# Single-residue edits to a minibinder against a streptococcal TetR-family regulator

The target was a TetR-family transcriptional regulator from Streptococcus.

Target sequence: MAKTTRQRIITAFFRLAEKEPLRSNFSFSEIAKEAGIARQTIYRNHYNSSEEIILDIHQEIDHKISSRLAHFEGNGKEAIAFFASEIIPLLYQDKLWLRYLYSTAADPTWRPFLKRHYRHWLSQHLHINGNMADLDQQLALDIVVTTMLAIIESWITQPVPVPPELFGEQFKKIVGHALVDFVSEDEKDS

Starting minibinder: MREREYTEEEALRYLEELAREYRLPPKALENVARQIRQNPDKRPKIVESYVEYAREREELRRQ

All structures and binding changes described here were predicted by computation, and none was observed experimentally.

## Step 1: R61W

With R61W, the predicted interface was likely better than that of the parent sequence, meaning the best design so far, here the starting minibinder. The arginine, in the binder's third helix, had only grazed target R15, whereas tryptophan packed against target R15, E18 and K19. A broad indole ring can lie across the aliphatic stems of such charged residues, which probably suited this patch better than another positive charge. Elsewhere, binder N31 gained a hydrogen bond to target Q158, and binder E59 a backbone hydrogen bond to target K3. The edit was carried forward.

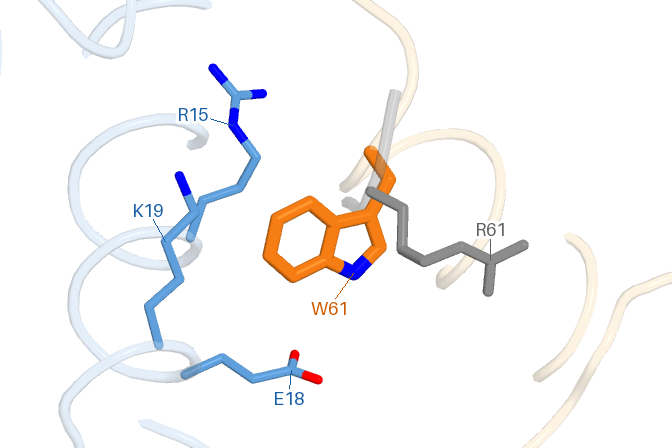
R61W beside target R15, E18 and K19, with the old side chain in gray, the new one in orange and the target's residues in blue. Only one of the repeated predictions is pictured each time, with dashes for its possible hydrogen bonds; only those that persist from model to model count as bonds in the text.

## Step 2: W61Y

W61Y was predicted to hinder binding. Tyrosine still packed on target R15 and formed a hydrogen bond to E18, but lost the packing on E18 and K19. The new polar contact apparently could not make up for the smaller ring, so W61 was retained.

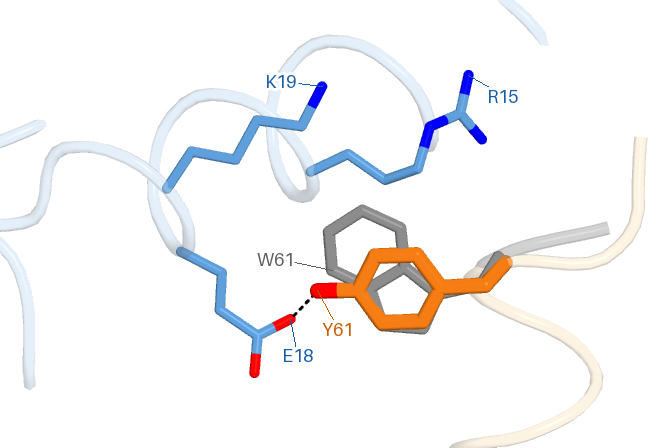
W61Y with target R15, E18 and K19.

## Step 3: A28R

After A28R, the complex was expected to form far less readily. The alanine, in the binder's second helix, had lain at the fringe of target P159 and V160. The arginine variant could not be placed reliably on the target, leaving no contacts to interpret. A long, charged side chain may not have fitted beside this nonpolar loop. The edit was discarded.

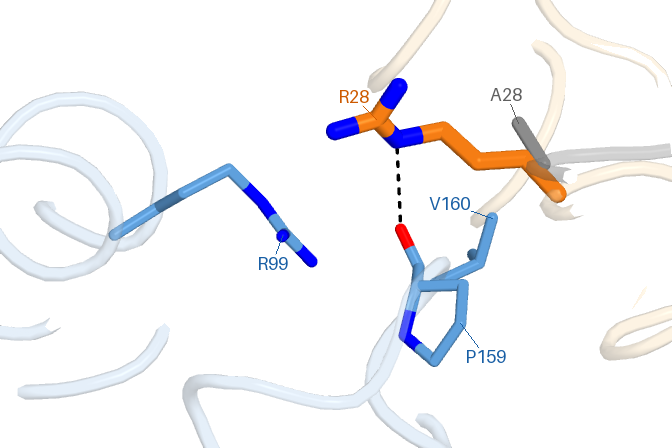
A28R with target R99, P159 and V160.

## Step 4: E56G

The computed effect of E56G on binding was strongly unfavorable. This third-helix glutamate had packed on target K95 and L96 and formed a salt bridge with K95, while glycine kept only a marginal contact with L96. A new hydrogen bond from binder S49 to target Y92 did not compensate. The lost charge pair and packing probably both mattered, and glycine also tends to destabilize helices. E56 remained.

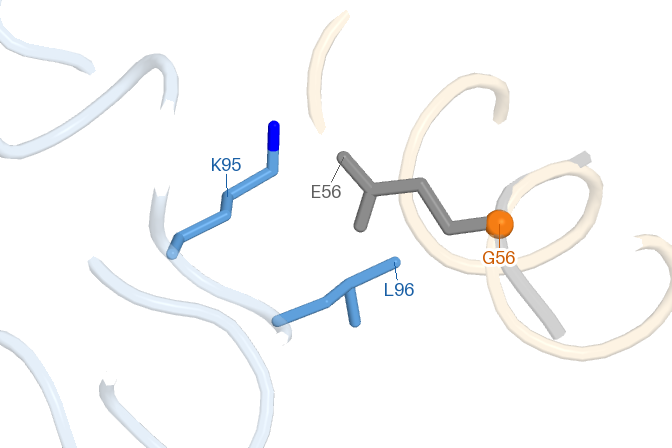
E56G with target K95 and L96.

## Step 5: K42W

K42W gave a modelled interface that likely surpassed the parent's. In the loop before the binder's third helix, lysine had scarcely reached target L166, but tryptophan packed on both E165 and L166. Covering the leucine and the neighboring glutamate's stem with a large ring was the probable source of the gain. The parent sequence became R61W + K42W.

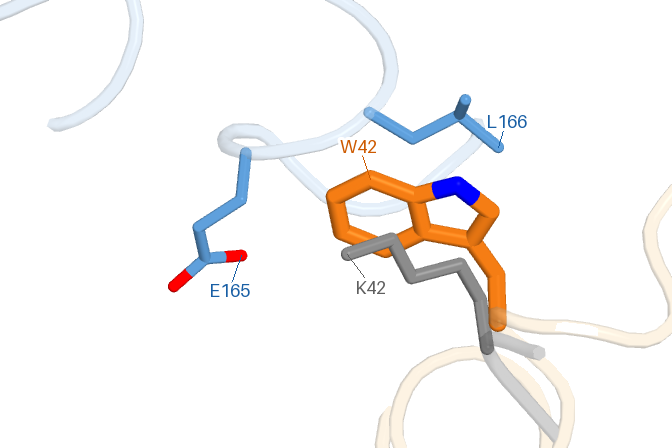
K42W with target E165 and L166.

## Step 6: N31S

N31S was predicted to be roughly neutral for binding. The second-helix asparagine had packed on target P159 and hydrogen-bonded to the backbone of V160. Serine kept the packing alone, suggesting that the hydrogen bond added little, perhaps because water could serve as a partner instead. The parent sequence was unchanged.

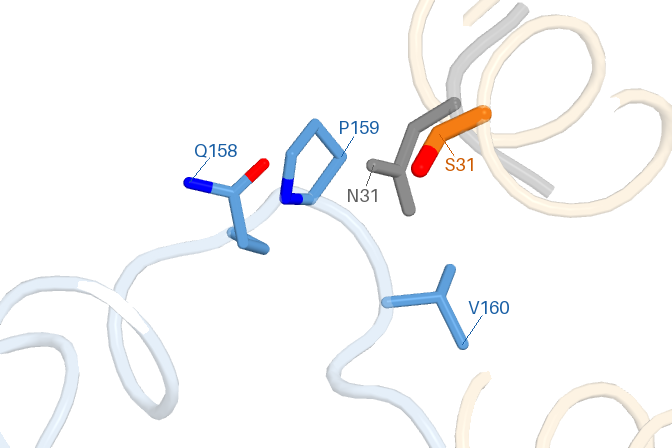
N31S with target Q158, P159 and V160.

## Step 7: W42V

With W42V, the complex was expected to form less readily. Valine lost the packing on target E165 and only brushed L166. Binder V32 gained packing on target V160, while binder N31 lost its hydrogen bond to that residue's backbone. Since lysine had also made little contact here, the position seemed to need a broad surface, which neither length nor hydrophobicity alone supplied. W42 was kept.

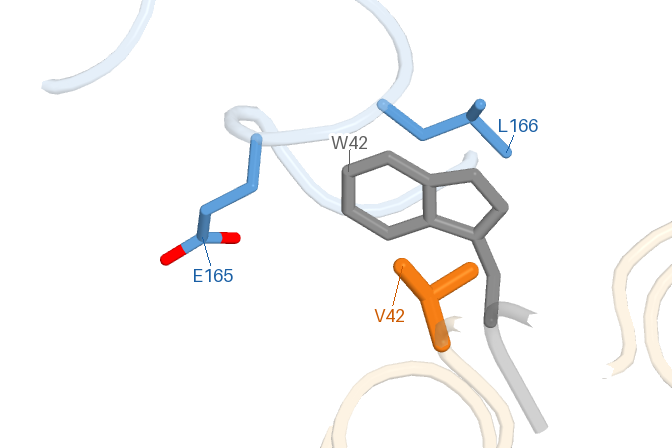
W42V with target E165 and L166.

## Step 8: E56K

The predicted effect of E56K was unfavorable for binding. Lysine lost the salt bridge and packing with target K95 and hardly met L96, and binder E59 stopped packing on target K3. Both replacements at position 56 had thus removed the same interactions, pointing to a need for the acidic side chain. The contacts did not explain why charge reversal cost less than glycine, although lysine's greater helix propensity may have contributed. The glutamate stayed.

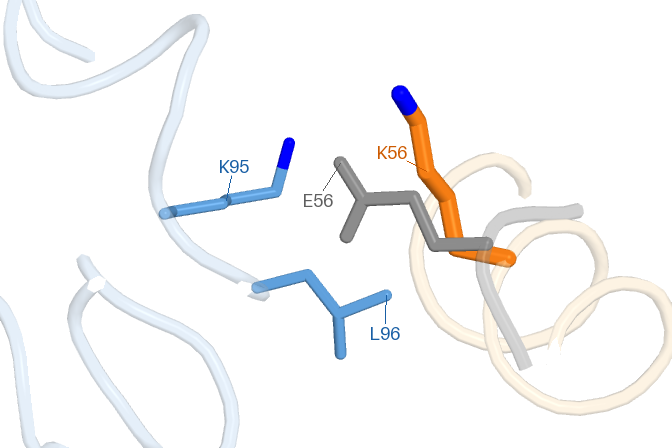
E56K with target K95 and L96.

## Step 9: N39L

N39L left the predicted interface likely far worse than the parent's. This loop asparagine had packed on target L166, whereas leucine packed on V162 and the binder shifted on the target. Binder S49 and Y50 gained packing on target P163, and binder Y53 on target K95. However, binder N31 lost its hydrogen bond to the target's V160 backbone, and binder Q35 and W42 lost packing on target V162 and E165, respectively. Asparagine may have supported a loop geometry that held these neighbors in place. The edit was not adopted.

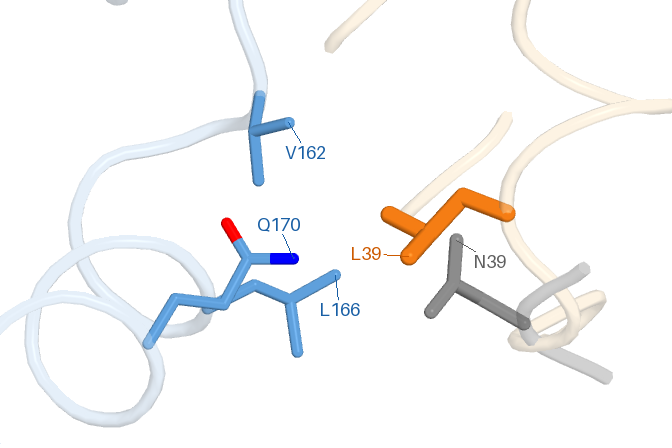
N39L with target V162, L166 and Q170.

## Step 10: E59A

For this binder, E59A made little difference to predicted binding. Near the end of the third helix, alanine gave up the glutamate's packing on target K3 but preserved the backbone hydrogen bond to it. The side chain therefore appeared dispensable, and the parent sequence stood.

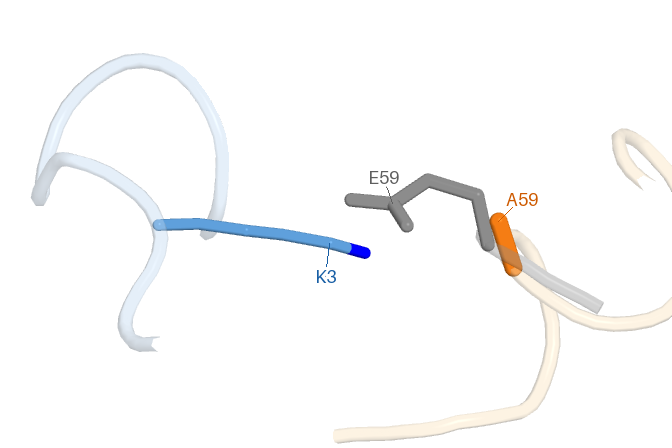
E59A with target K3.

## Step 11: Q63R

After Q63R, the complex was expected to form about as readily as before. The binder's terminal glutamine had been in only faint contact with target R15. Arginine formed a salt bridge with target E34 and a hydrogen bond to its backbone, but also brought positive charge close to target R15 and K19. Attraction and repulsion may have cancelled, and the edit was not carried forward.

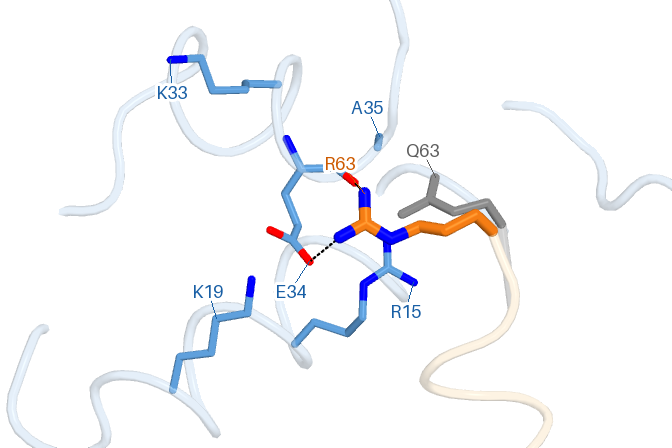
Q63R with target R15, K19, K33, E34 and A35.

## Step 12: L60S

The modelled effect of L60S on binding was unfavorable. The third-helix leucine had packed on target R15 and Y100 and made a backbone hydrogen bond to R15, while serine retained only a glancing contact with R15. Binder E56 also lost packing on target K95, binder R57 its salt bridge with target E18, and binder E59 its backbone hydrogen bond to target K3. Nonpolar bulk at position 60 seemed to help seat this end of the helix, and leucine was retained.

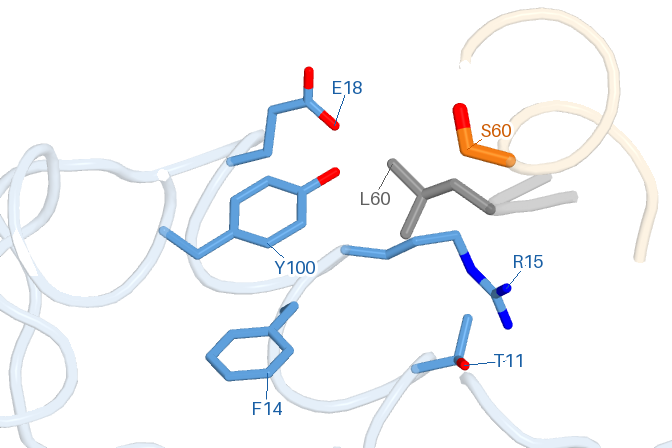
L60S with target T11, F14, R15, E18 and Y100.

## Step 13: R57E

With R57E, the predicted interface was likely on a par with the parent's. The third-helix arginine had formed a salt bridge with target E18, and glutamate formed one with target R99 instead. Binder A28 and V32 gained packing on target P159 and V160, respectively, while binder Y50 lost its packing on V160. The hydrogen bond from binder N31 moved from the target's V160 backbone to that of P159. Either charge could apparently find a partner from position 57, and the parent sequence was kept.

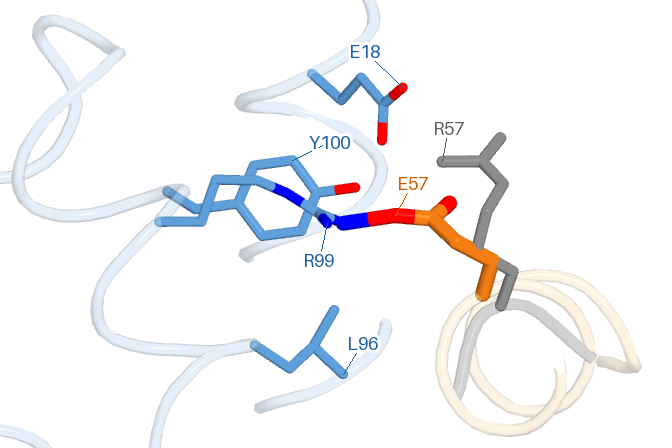
R57E with target E18, L96, R99 and Y100.

## Step 14: L60F

L60F was predicted to help binding. Phenylalanine preserved leucine's packing on target R15 and Y100 and the backbone hydrogen bond to R15, and extended the packing to target T11, F14 and L96. Binder R62 gained a backbone hydrogen bond to target R15, although binder E56 lost packing on target K95 and binder R57 lost its salt bridge with target E18. The progression from serine through leucine to phenylalanine suggested a largely hydrophobic pocket that rewarded fuller occupation. The edit joined the parent sequence.

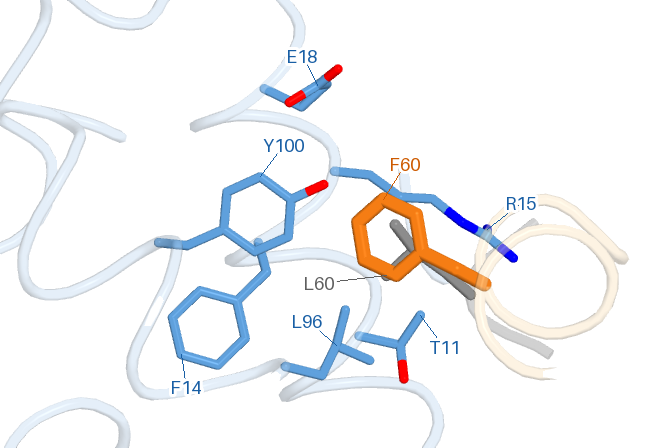
L60F with target T11, F14, R15, E18, L96 and Y100.

## Step 15: W61R

On reversion by W61R, the complex was expected to form less readily. Packing across target R15, E18 and K19 shrank to a slight touch on R15. Binder E59 lost its packing and backbone hydrogen bond with target K3, and binder R62 its backbone hydrogen bond to target R15. The indole thus still seemed to matter with F60 beside it, and W61 was retained.

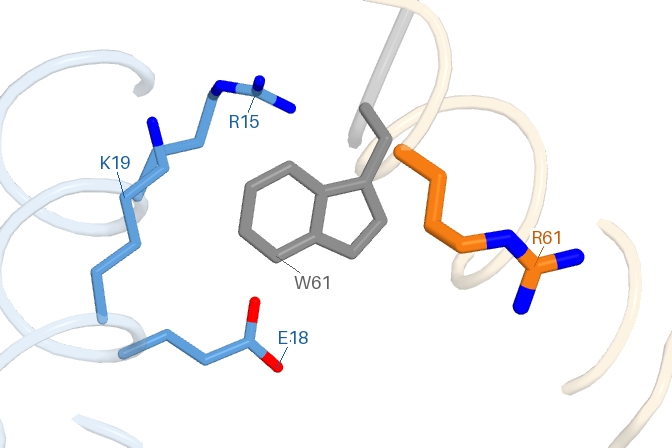
W61R with target R15, E18 and K19.

## Step 16: N31S

Repeated on the parent sequence containing F60, N31S had an approximately neutral computed effect on binding. Serine kept the packing on target P159 but lost hydrogen bonds to target Q158 and the V160 backbone, and binder E59 lost its backbone hydrogen bond to target K3. These bonds again appeared to contribute little, and the edit was not adopted.

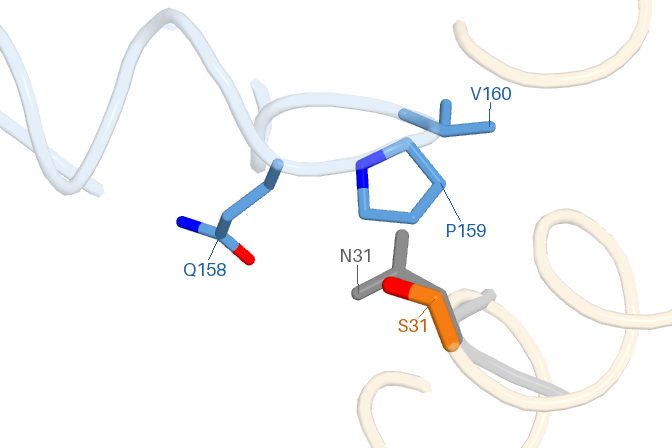
N31S with target Q158, P159 and V160.

## The resulting design: K42W + L60F + R61W

The best design overall carried K42W + L60F + R61W. It was predicted to bind far better than the starting minibinder, and its interface was modelled with confidence.

Final sequence: MREREYTEEEALRYLEELAREYRLPPKALENVARQIRQNPDWRPKIVESYVEYAREREEFWRQ

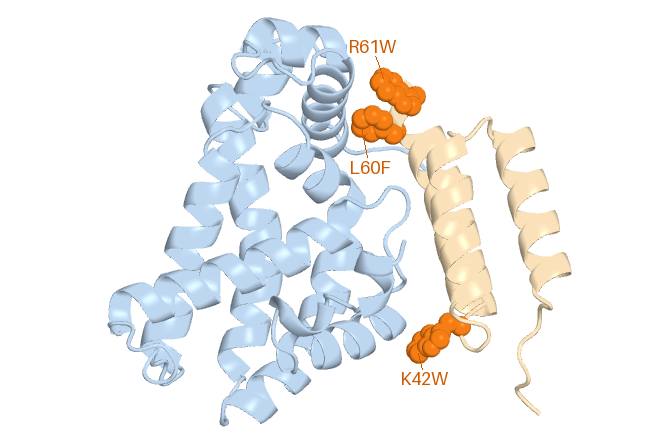
The whole final complex, with the target in pale blue, the binder in pale orange and the side chains that differ from the start as orange spheres.

## What the predictions favored against this target

The predictions favored large aromatic side chains at three binder positions. F60 filled the pocket formed by target T11, F14, R15, L96 and Y100, W61 covered target R15, E18 and K19, and W42 lay on target E165 and L166. They also favored keeping acidic E56 opposite target K95, small A28 beside target P159 and V160, and N39 against target L166. Binder Q35, K45, I46, Y50 and Y53 contacted the target's loop from V160 to P163, and binder E52 paired with target K95, but these positions were not varied.

Changes to avoid, according to the predictions, were smaller or less broad side chains at positions 42, 60 and 61, loss of the acid at 56, arginine at 28 and leucine at 39. The edits tried at 31, 57, 59 and 63 were tolerated without benefit. Overall, predicted binding gained from broad aromatic packing, while adding or exchanging peripheral polar contacts brought no improvement.